Reading the interface of a minibinder against a DUF2141 protein

The starting design was a helical minibinder of 73 residues, and its target was a DUF2141 domain-containing protein from Tamlana. All structures and outcomes were computed rather than measured, so every effect on binding is a prediction.

Target sequence: MANVKYQRLEVKYPIGTTAGTKRDNEITLDPEMDRVVGVAMYPISDGGVTAIRLGLRDSSGEIQEPTHEDDFIDKGFGGYYERKKPLDVEARGRKMYVSVEIPADLTAELAFDLVFVLKND

Starting binder sequence: SELYRELKEALEEEDEPRGVVDLLIEIQDLGPEDFDNPGDWEELMEFADEKMDGFIELYRERRERRRRRREAQ

Predicted complex (target, then binder):
């Protein structure tokens, strides 16, 4: 069993998506892994807006209230595997929900990957 | 080693962030021990980092330009 695993959630909103659209973006976390210890956003297209906000929830409640995308975008130093926003959340087959707050109608596709880091002790 | 060359070439061909993420997830179980030369893994990871940094910087520049334009109004 791997000590560390990476899971990707693809998030897309088409051109024309209205501001304030509510949609749960769901990922089921690997049942063989104990914890989610990190997450990062890898932007693909910007939707034509000035920024978005991302929030995280699971079945137990809110993990992260919606906050500016910069809190999720890979920040700086070290390699790909070390450059993640830290989390401490149970994996073990639980579902995680990603909310996206869109501040204005999209004039281009909005797309990004979220990559979660899962770990066993 | 042929593995190093193959992966380096695949990374060089990527022109958007999705492709780099796809590749890194695909090879997540690899490490330094999988290469003939001990530094090959580190060199690949540095190359992938450089590509991703470039993509992220362009994205942030677009965001910043949009933000400045909005504030000027």
């Amino acid at each position: 069993m791997a000590n560390v695993k990476y899971q990707r959630l693809e998030v897309k909103y088409p051109i024309g998506t209205t501001a304030g659209t509510k949609r749960d973006n769901e990922i089921t976390l690997d049942p063989e892994m104990d914890r989610v210890v990190g997450v990062a956003m890898y932007p693909i297209s910007d939707g034509g807006v000035t920024a978005i906000r991302l929030g995280l929830r699971d079945s137990s409640g809110e993990i992260q209230e919606p906050t500016h995308e910069d809190d999720f975008i890979d920040k700086g130093f070290g390699g790909y595997y070390e450059r993640k926003k830290p989390l401490d959340v149970e994996a073990r087959g639980r579902k995680m929900y990603v909310s996206v707050e869109i501040p204005a109608d999209l004039t281009a596709e909005l797309a990004f990957d979220l990559v979660f880091v899962l770990k066993n002790d | 080693s042929e593995l190093y060359r193959e992966l380096k070439e695949a990374l060089e061909e990527e022109d958007e962030p999705r492709g780099v993420v796809d590749l890194l997830i695909e090879i997540q179980d690899l490490g330094p021990e999988d290469f003939d030369n001990p530094g090959d893994w580190e060199e690949l990871m540095e190359f992938a980092d450089e590509k991703m940094d470039g993509f992220i910087e362009l994205y942030r520049e677009r965001r910043e330009r949009r933000r400045r334009r909005r504030e000027a109004q």

The binder's second helix lay across the target's strands, near Tyr6, Arg8, Tyr42, Ile44 and Asp113. Its third helix ran from target Tyr42 and Pro43 toward the loop spanning Asp46 to Ala51 and the neighbouring Glu69 and Ile73. In each round, a script made one or two mutations in the current lead, the best binder so far.

Round 1. D49N changed a third-helix aspartate that only grazed target Gly78. Our model estimated that the mutation boosted binding, and it was kept. The new Asn49 packed against target Arg83 and hydrogen-bonded to it. A neutral amide apparently suited this spot better than a carboxylate, which is costly to draw out of water.

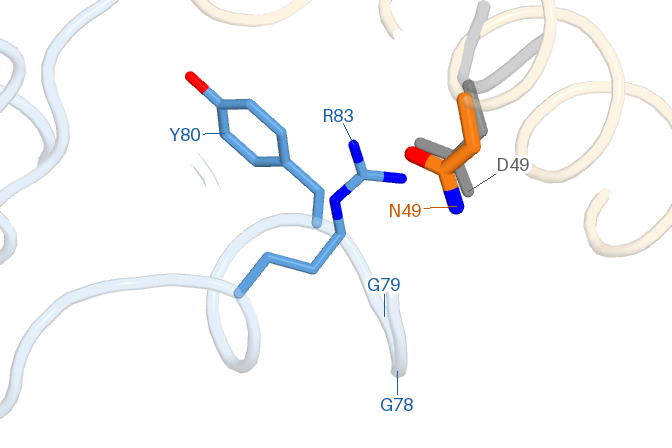
D49N near target Gly78, Tyr80 and Arg83, with the old side chain in gray, the new one in orange and target residues in blue. In every panel, a dashed line is a polar contact in that particular model; the text counts only contacts that most of the models share.

Round 2. R67F replaced an arginine, late in the third helix, that brushed target Thr50. The variant seemed, by prediction, to bind more strongly than the current lead, and took its place. Phe67 made just as little contact, but on the second helix Val21, Leu24 and Ile25 gained packing against target Asp113, Tyr42 and Val115, respectively. The benefit may have been indirect, since the local contacts did not explain it.

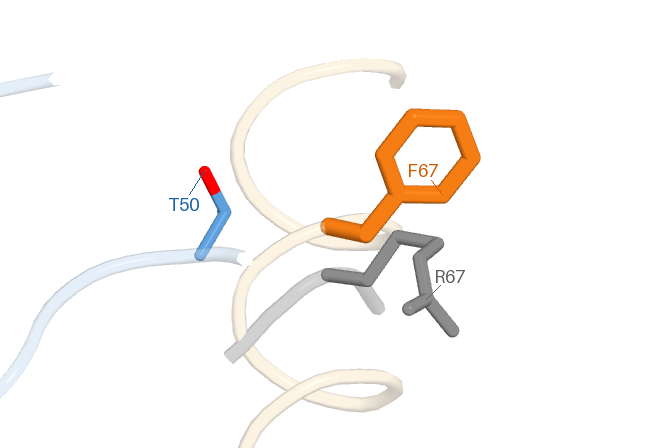
R67F beside target Thr50.

Round 3. D22S and R60H each altered a salt-bridging residue: Asp22 on the second helix paired with target Arg8, and Arg60 on the third with target Asp70. With both mutations, the complex was expected to be far less stable, and the pair was dropped. Ser22 hydrogen-bonded to Arg8, His60 packed on target Ile73, and binder Arg62 lost its bridge to target Asp46. Giving up charge pairs was the likely cost, though neither mutation could be singled out.

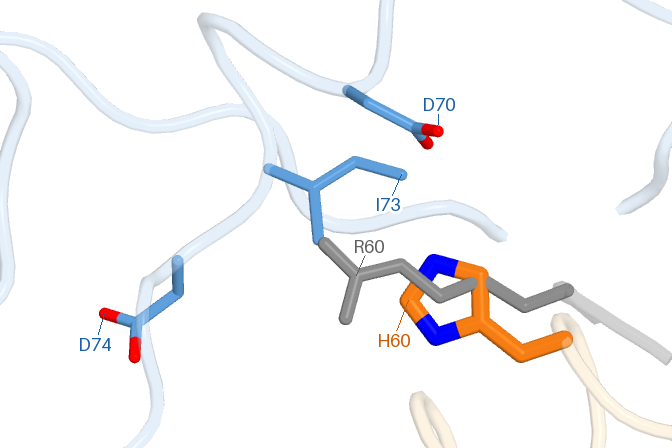
R60H with target Asp70, Ile73 and Asp74.

Round 4. I56V and R63L both fell on the third helix. Ile56 packed on target Pro43 and Ile73, while Arg63 bridged to target Glu69 and hydrogen-bonded to the backbone of Asp46, Val49 and Thr50 in the target's loop. Together they made predicted binding far weaker and were discarded. The model could not place this variant reliably. Leucine cannot supply arginine's polar bonds, and valine fills less space than isoleucine, so either could have contributed.

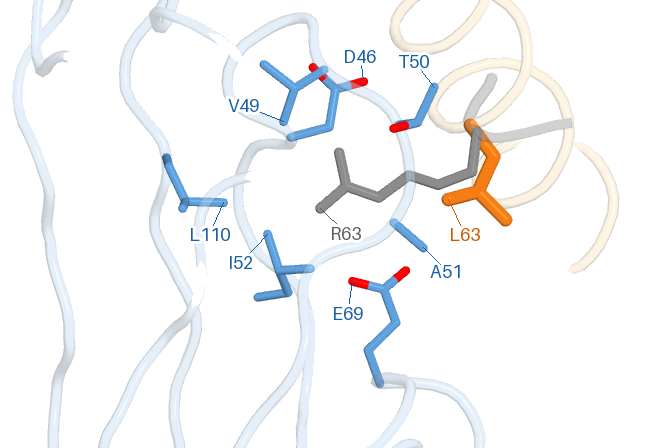
R63L, overlaid on the earlier design's pose, with the target loop around Val49 and with Glu69.

Round 5. L24G and I25K changed neighbours on the second helix, where Leu24 rested on target Tyr42 and Ile25 on target Arg8 and Val115. Computed binding was much lower, so the current lead stayed. No trustworthy pose emerged. Glycine removes a packing side chain and tends to loosen helices, while lysine would bring a positive charge close to Arg8; both were plausible causes.

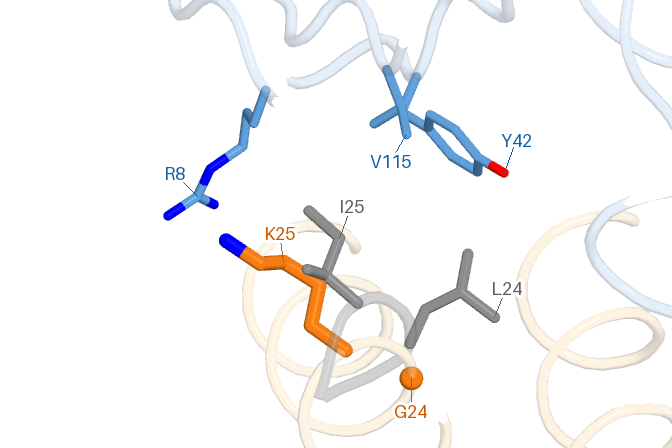
L24G and I25K with target Arg8, Tyr42 and Val115.

Round 6. I25R and R60E altered the isoleucine lying on target Arg8 and Val115 and the arginine paired with target Asp70. Modelled binding was far worse than that of the current lead, and neither was retained. Again the binder's position was uncertain. Each mutation would set like charges together, Arg25 by Arg8 and Glu60 by Asp70, which suggested repulsion at one or both sites.

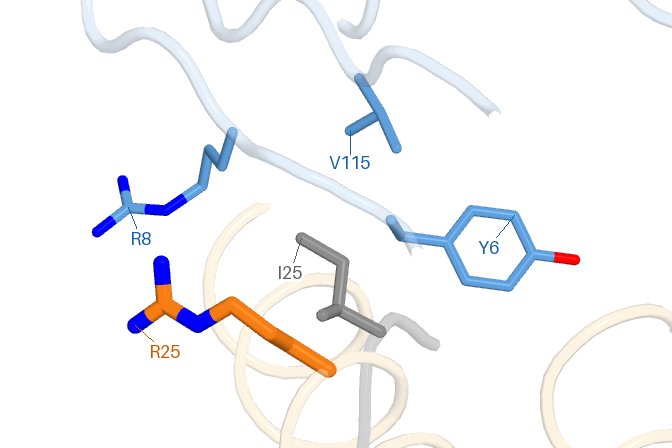
I25R with target Tyr6, Arg8 and Val115.

Round 7. Q28L and D29E came further along the second helix, where Gln28 packed on target Tyr6 and Asp29 scarcely reached it. The model estimated that the pair improved binding, and both were carried forward. Leu28 packed against target Tyr6 and Tyr80, whereas Glu29 held no lasting contact. A nonpolar side chain against aromatic rings was the natural explanation, but the two mutations were never separated.

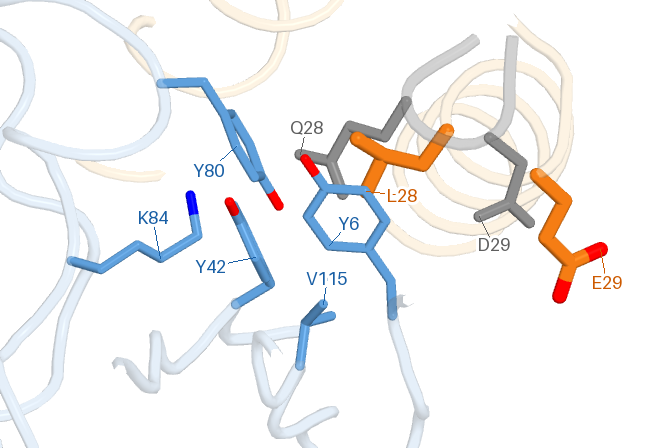
Q28L and D29E near target Tyr6, Tyr42 and Tyr80.

Round 8. V21H replaced a second-helix valine nestled against target Tyr42, Ile44 and Asp113. The variant appeared in the model to bind less strongly than the current lead and was set aside. His21 kept only Tyr42. Far away, binder Arg63 traded a bridge to target Asp70 for backbone bonds in the target's loop. The larger, more polar ring probably fitted poorly where the compact valine had sat.

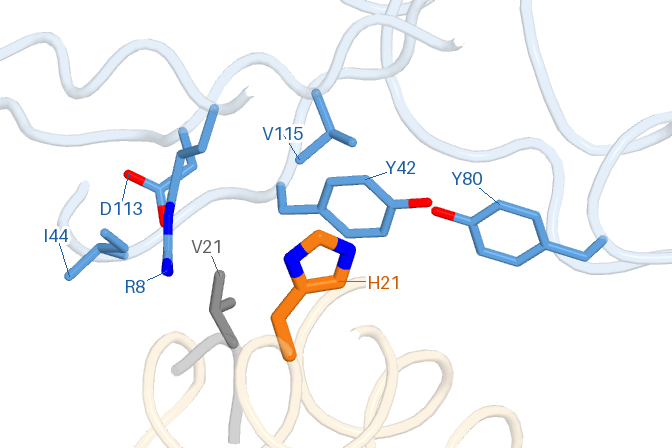
V21H among target Tyr42, Ile44 and Asp113.

Round 9. P17R changed the proline near the start of the second helix, which packed on target Ile44. With this mutation, the complex was predicted to be much less stable, so proline remained. Arg17 still touched Ile44 and even hydrogen-bonded to its backbone, but binder Arg62 lost its bridge to target Asp46, and binder Arg66 its bond to the backbone of target Val49. A long, flexible side chain here may have disturbed how the whole binder sat.

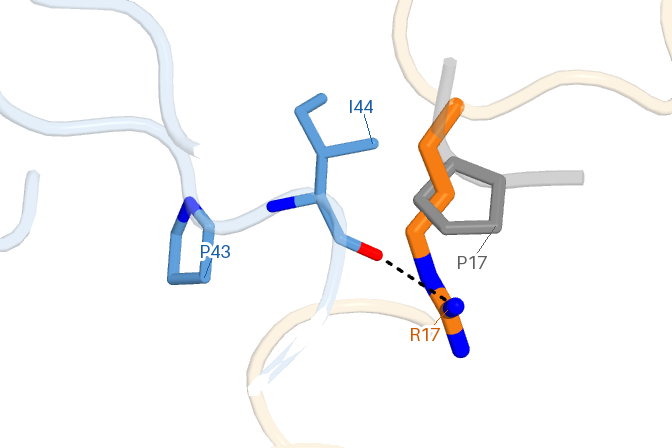
P17R beside target Pro43 and Ile44.

Round 10. D53K reversed the charge of a third-helix aspartate that bridged to target Arg83 but also lay close to target Asp74. It made predicted binding stronger and joined the current lead. Lys53 only skimmed target Gly76, while binder Arg63 shifted from target Asp70 toward the loop backbone. That shift had also accompanied V21H, so relief of repulsion from Asp74 was the likelier reason. A salt bridge may not be worth keeping when a like charge sits beside it.

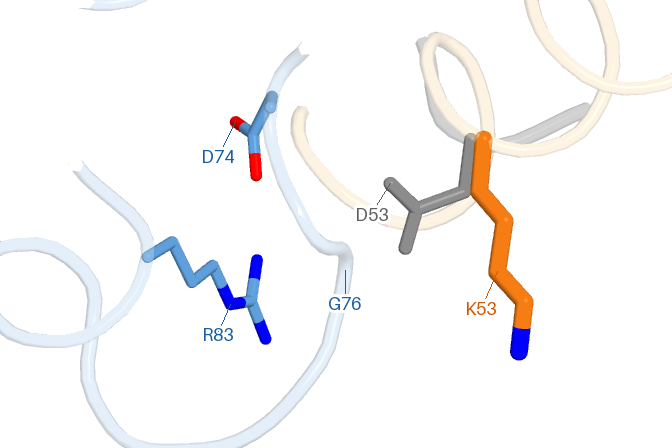
D53K with target Asp74, Gly76 and Arg83.

Round 11. F47L and R60H changed two third-helix residues: Phe47, which had no persistent target contact, and Arg60, the partner of target Asp70. Computed binding was far lower, and the pair was rejected. Leu47 stayed clear of the target, His60 only grazed target Asp70 and Ile73, and binder Arg63 lost its hold on target Asp46. The missing salt bridge probably mattered, and shrinking Phe47 may also have affected the binder's own packing.

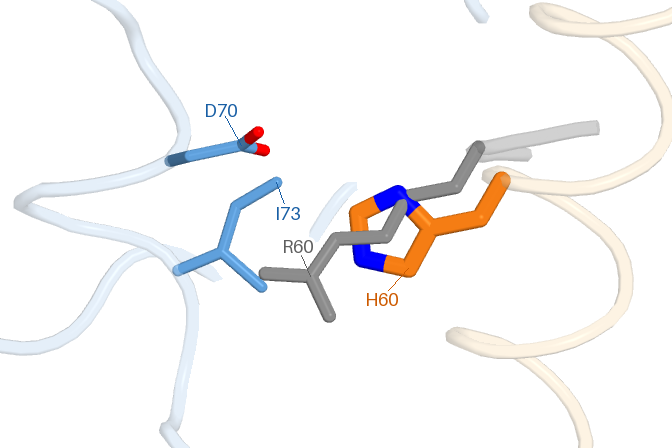
R60H with target Asp70 and Ile73.

Round 12. P17M replaced the proline resting on target Ile44 with methionine. Predicted binding was much worse than that of the current lead, which was retained. Met17 spread over target Tyr42, Pro43 and Ile44, yet binder Val21 and Ile25 lost their packing on target Asp113 and Val115. As with arginine, extra local contact came with losses elsewhere, suggesting that proline's small, rigid ring helped seat the helix.

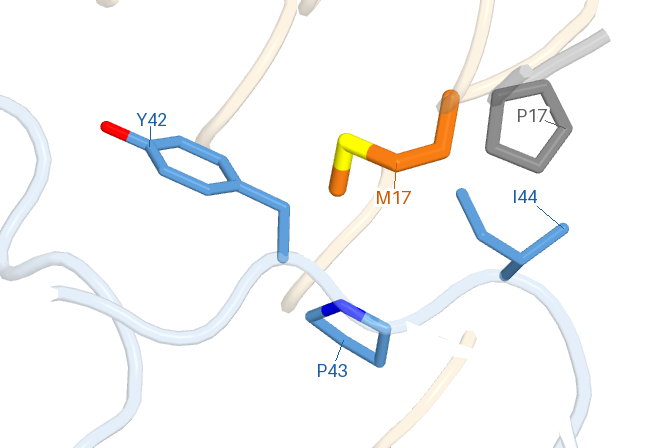
P17M with target Tyr42, Pro43 and Ile44.

Round 13. R60H, on its own, replaced the arginine bridging to target Asp70. Our model estimated that it diminished binding, and it was not kept. His60 hydrogen-bonded to Asp70 and packed on target Ile73, but a short, mostly neutral histidine apparently could not replace the charge pair. The drop was smaller than in rounds 3 and 11, hinting that the accompanying mutations there had added costs of their own.

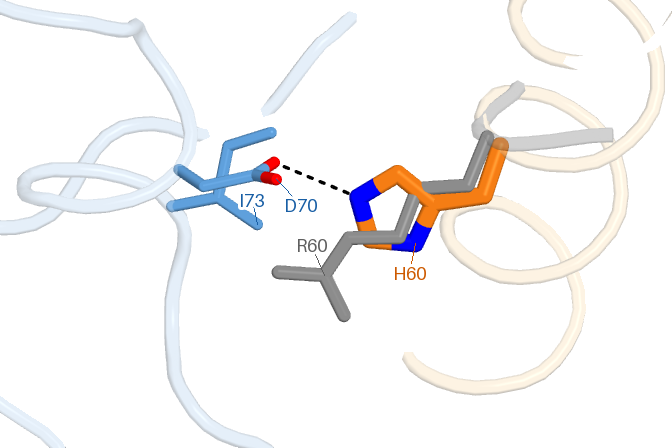
R60H beside target Asp70 and Ile73.

Round 14. D22S was combined with M52V. Asp22 bridged to target Arg8 while lying near the like-charged target Asp113, and Met52, on the third helix, packed on target Tyr42 and Pro43. The variant seemed in the model to bind far less strongly than the current lead and was dropped. Ser22 hydrogen-bonded to Arg8, Val52 reached only Tyr42, and binder Arg60 lost its bridge to target Asp70. Weakening both helices' contacts at once may have been too much.

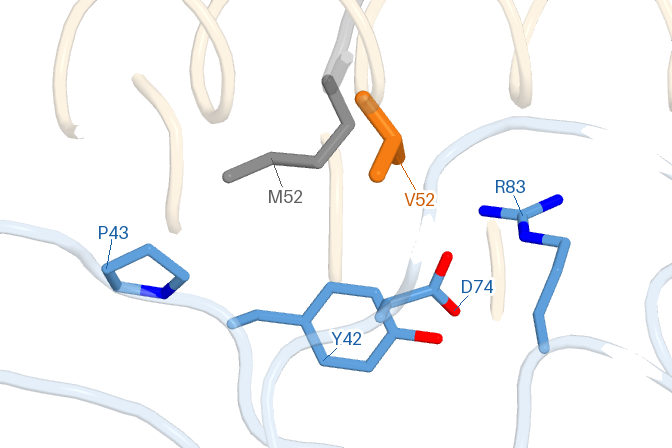
M52V with target Tyr42, Pro43, Asp74 and Arg83.

Round 15. M52V alone shortened the methionine lying on target Tyr42 and Pro43. The complex was expected to be about as stable as before, and the current lead stood. Val52 kept Tyr42 while binder Phe55 took up packing on Pro43, perhaps compensating. This pointed to D22S, or the combination, as the source of the loss in round 14.

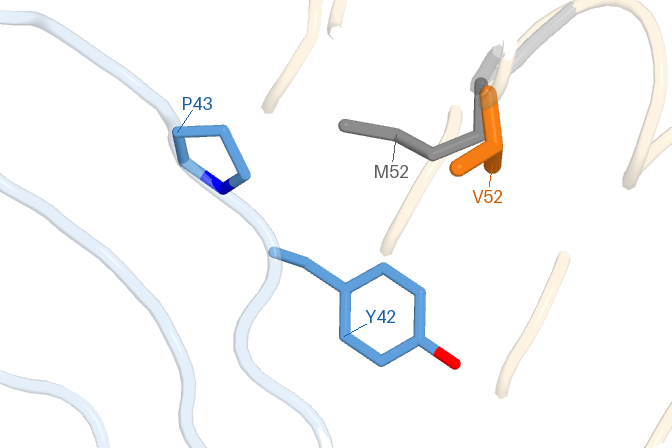
M52V beside target Tyr42 and Pro43.

Round 16. R63T replaced the arginine that bound the backbone of the target's loop and bridged to target Glu69. It made modelled binding weaker, so arginine stayed. Thr63 packed only on target Thr50, and binder Arg70 lost its hydrogen bond to that residue. Threonine, like the leucine of round 4, presumably lacked the reach and charge to engage both the loop and Glu69.

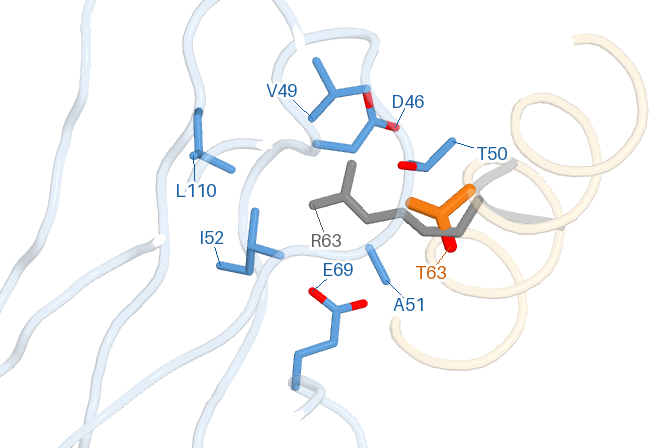
R63T with target Asp46, Val49, Thr50, Ala51 and Glu69.

Round 17. D22S was paired with E57R, altering the partner of target Arg8 and a third-helix glutamate with no regular target contact. Predicted binding was lower, and neither mutation was adopted. Ser22 again offered Arg8 a hydrogen bond in place of a salt bridge, while Arg57 stayed out of the interface. Every variant carrying D22S had fared worse, which implicated the lost charge, although it was never tried alone.

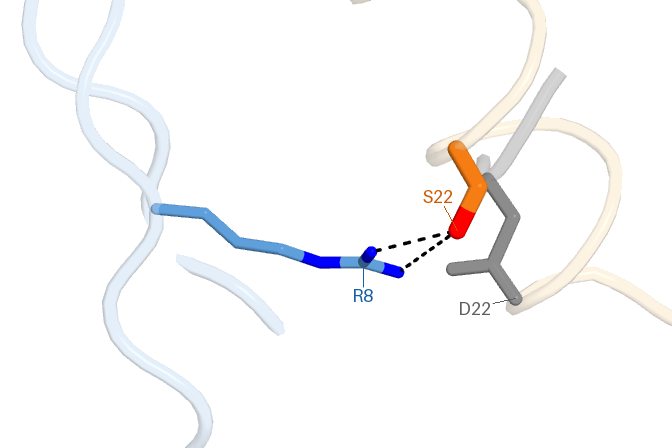
D22S beside target Arg8.

Round 18. E71H changed a glutamate near the binder's C-terminus that had no steady partner on the target. Computed binding was on par with that of the current lead, which was left unchanged. His71 also stayed away from the target, the probable reason it mattered little. A new bridge between binder Glu46 and target Arg83 brought no evident gain.

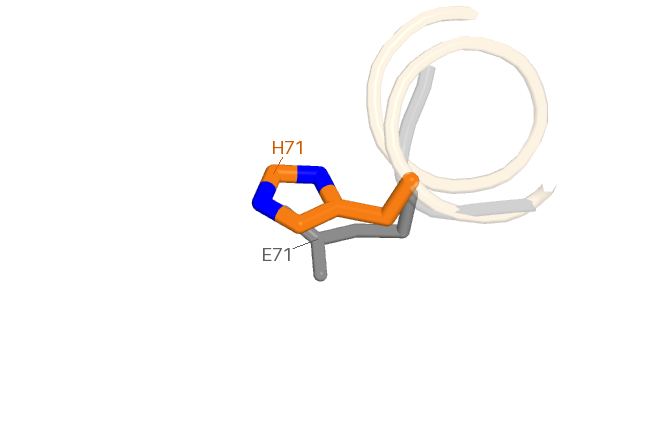
E71H, with no target residue near enough to be drawn.

The best design overall was the one from round 10, carrying Q28L, D29E, D49N, D53K and R67F. It was predicted to bind far better than the starting design, and its interface was modelled with confidence.

Final binder sequence: SELYRELKEALEEEDEPRGVVDLLIEILELGPEDFDNPGDWEELMEFANEKMKGFIELYRERRERRFRRREAQ

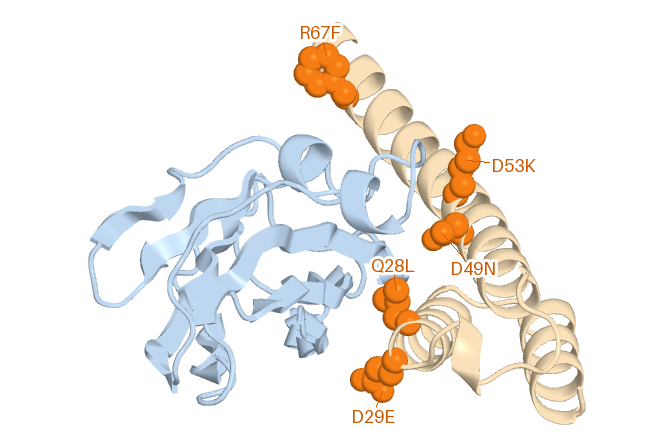
The final complex, with the target in pale blue, the binder in pale orange and the side chains that differ from the start as orange spheres.

Against the target's strands, the predictions favored compact or nonpolar binder side chains: Pro17 on Ile44, Val21 on Tyr42 and, judging from paired mutations, Leu24 on Tyr42, Ile25 on Val115 and Leu28 against Tyr6 and Tyr80. Position 52 accepted methionine or valine. Binder Ile56 and Tyr59 covered target Pro43 and Ile73, though neither was varied alone.

Among polar contacts, the predictions favored binder Arg63 against the target's loop backbone and Glu69, Arg60 against target Asp70, Asn49 against target Arg83, and probably Asp22 against target Arg8. They also preferred lysine to aspartate at position 53, near target Asp74, and phenylalanine to arginine at 67, for unclear reasons. They disfavored bulkier residues at 17 and 21, shorter neutral replacements for Arg60 and Arg63, and, with less certainty, a positive charge at 25 or a negative one at 60.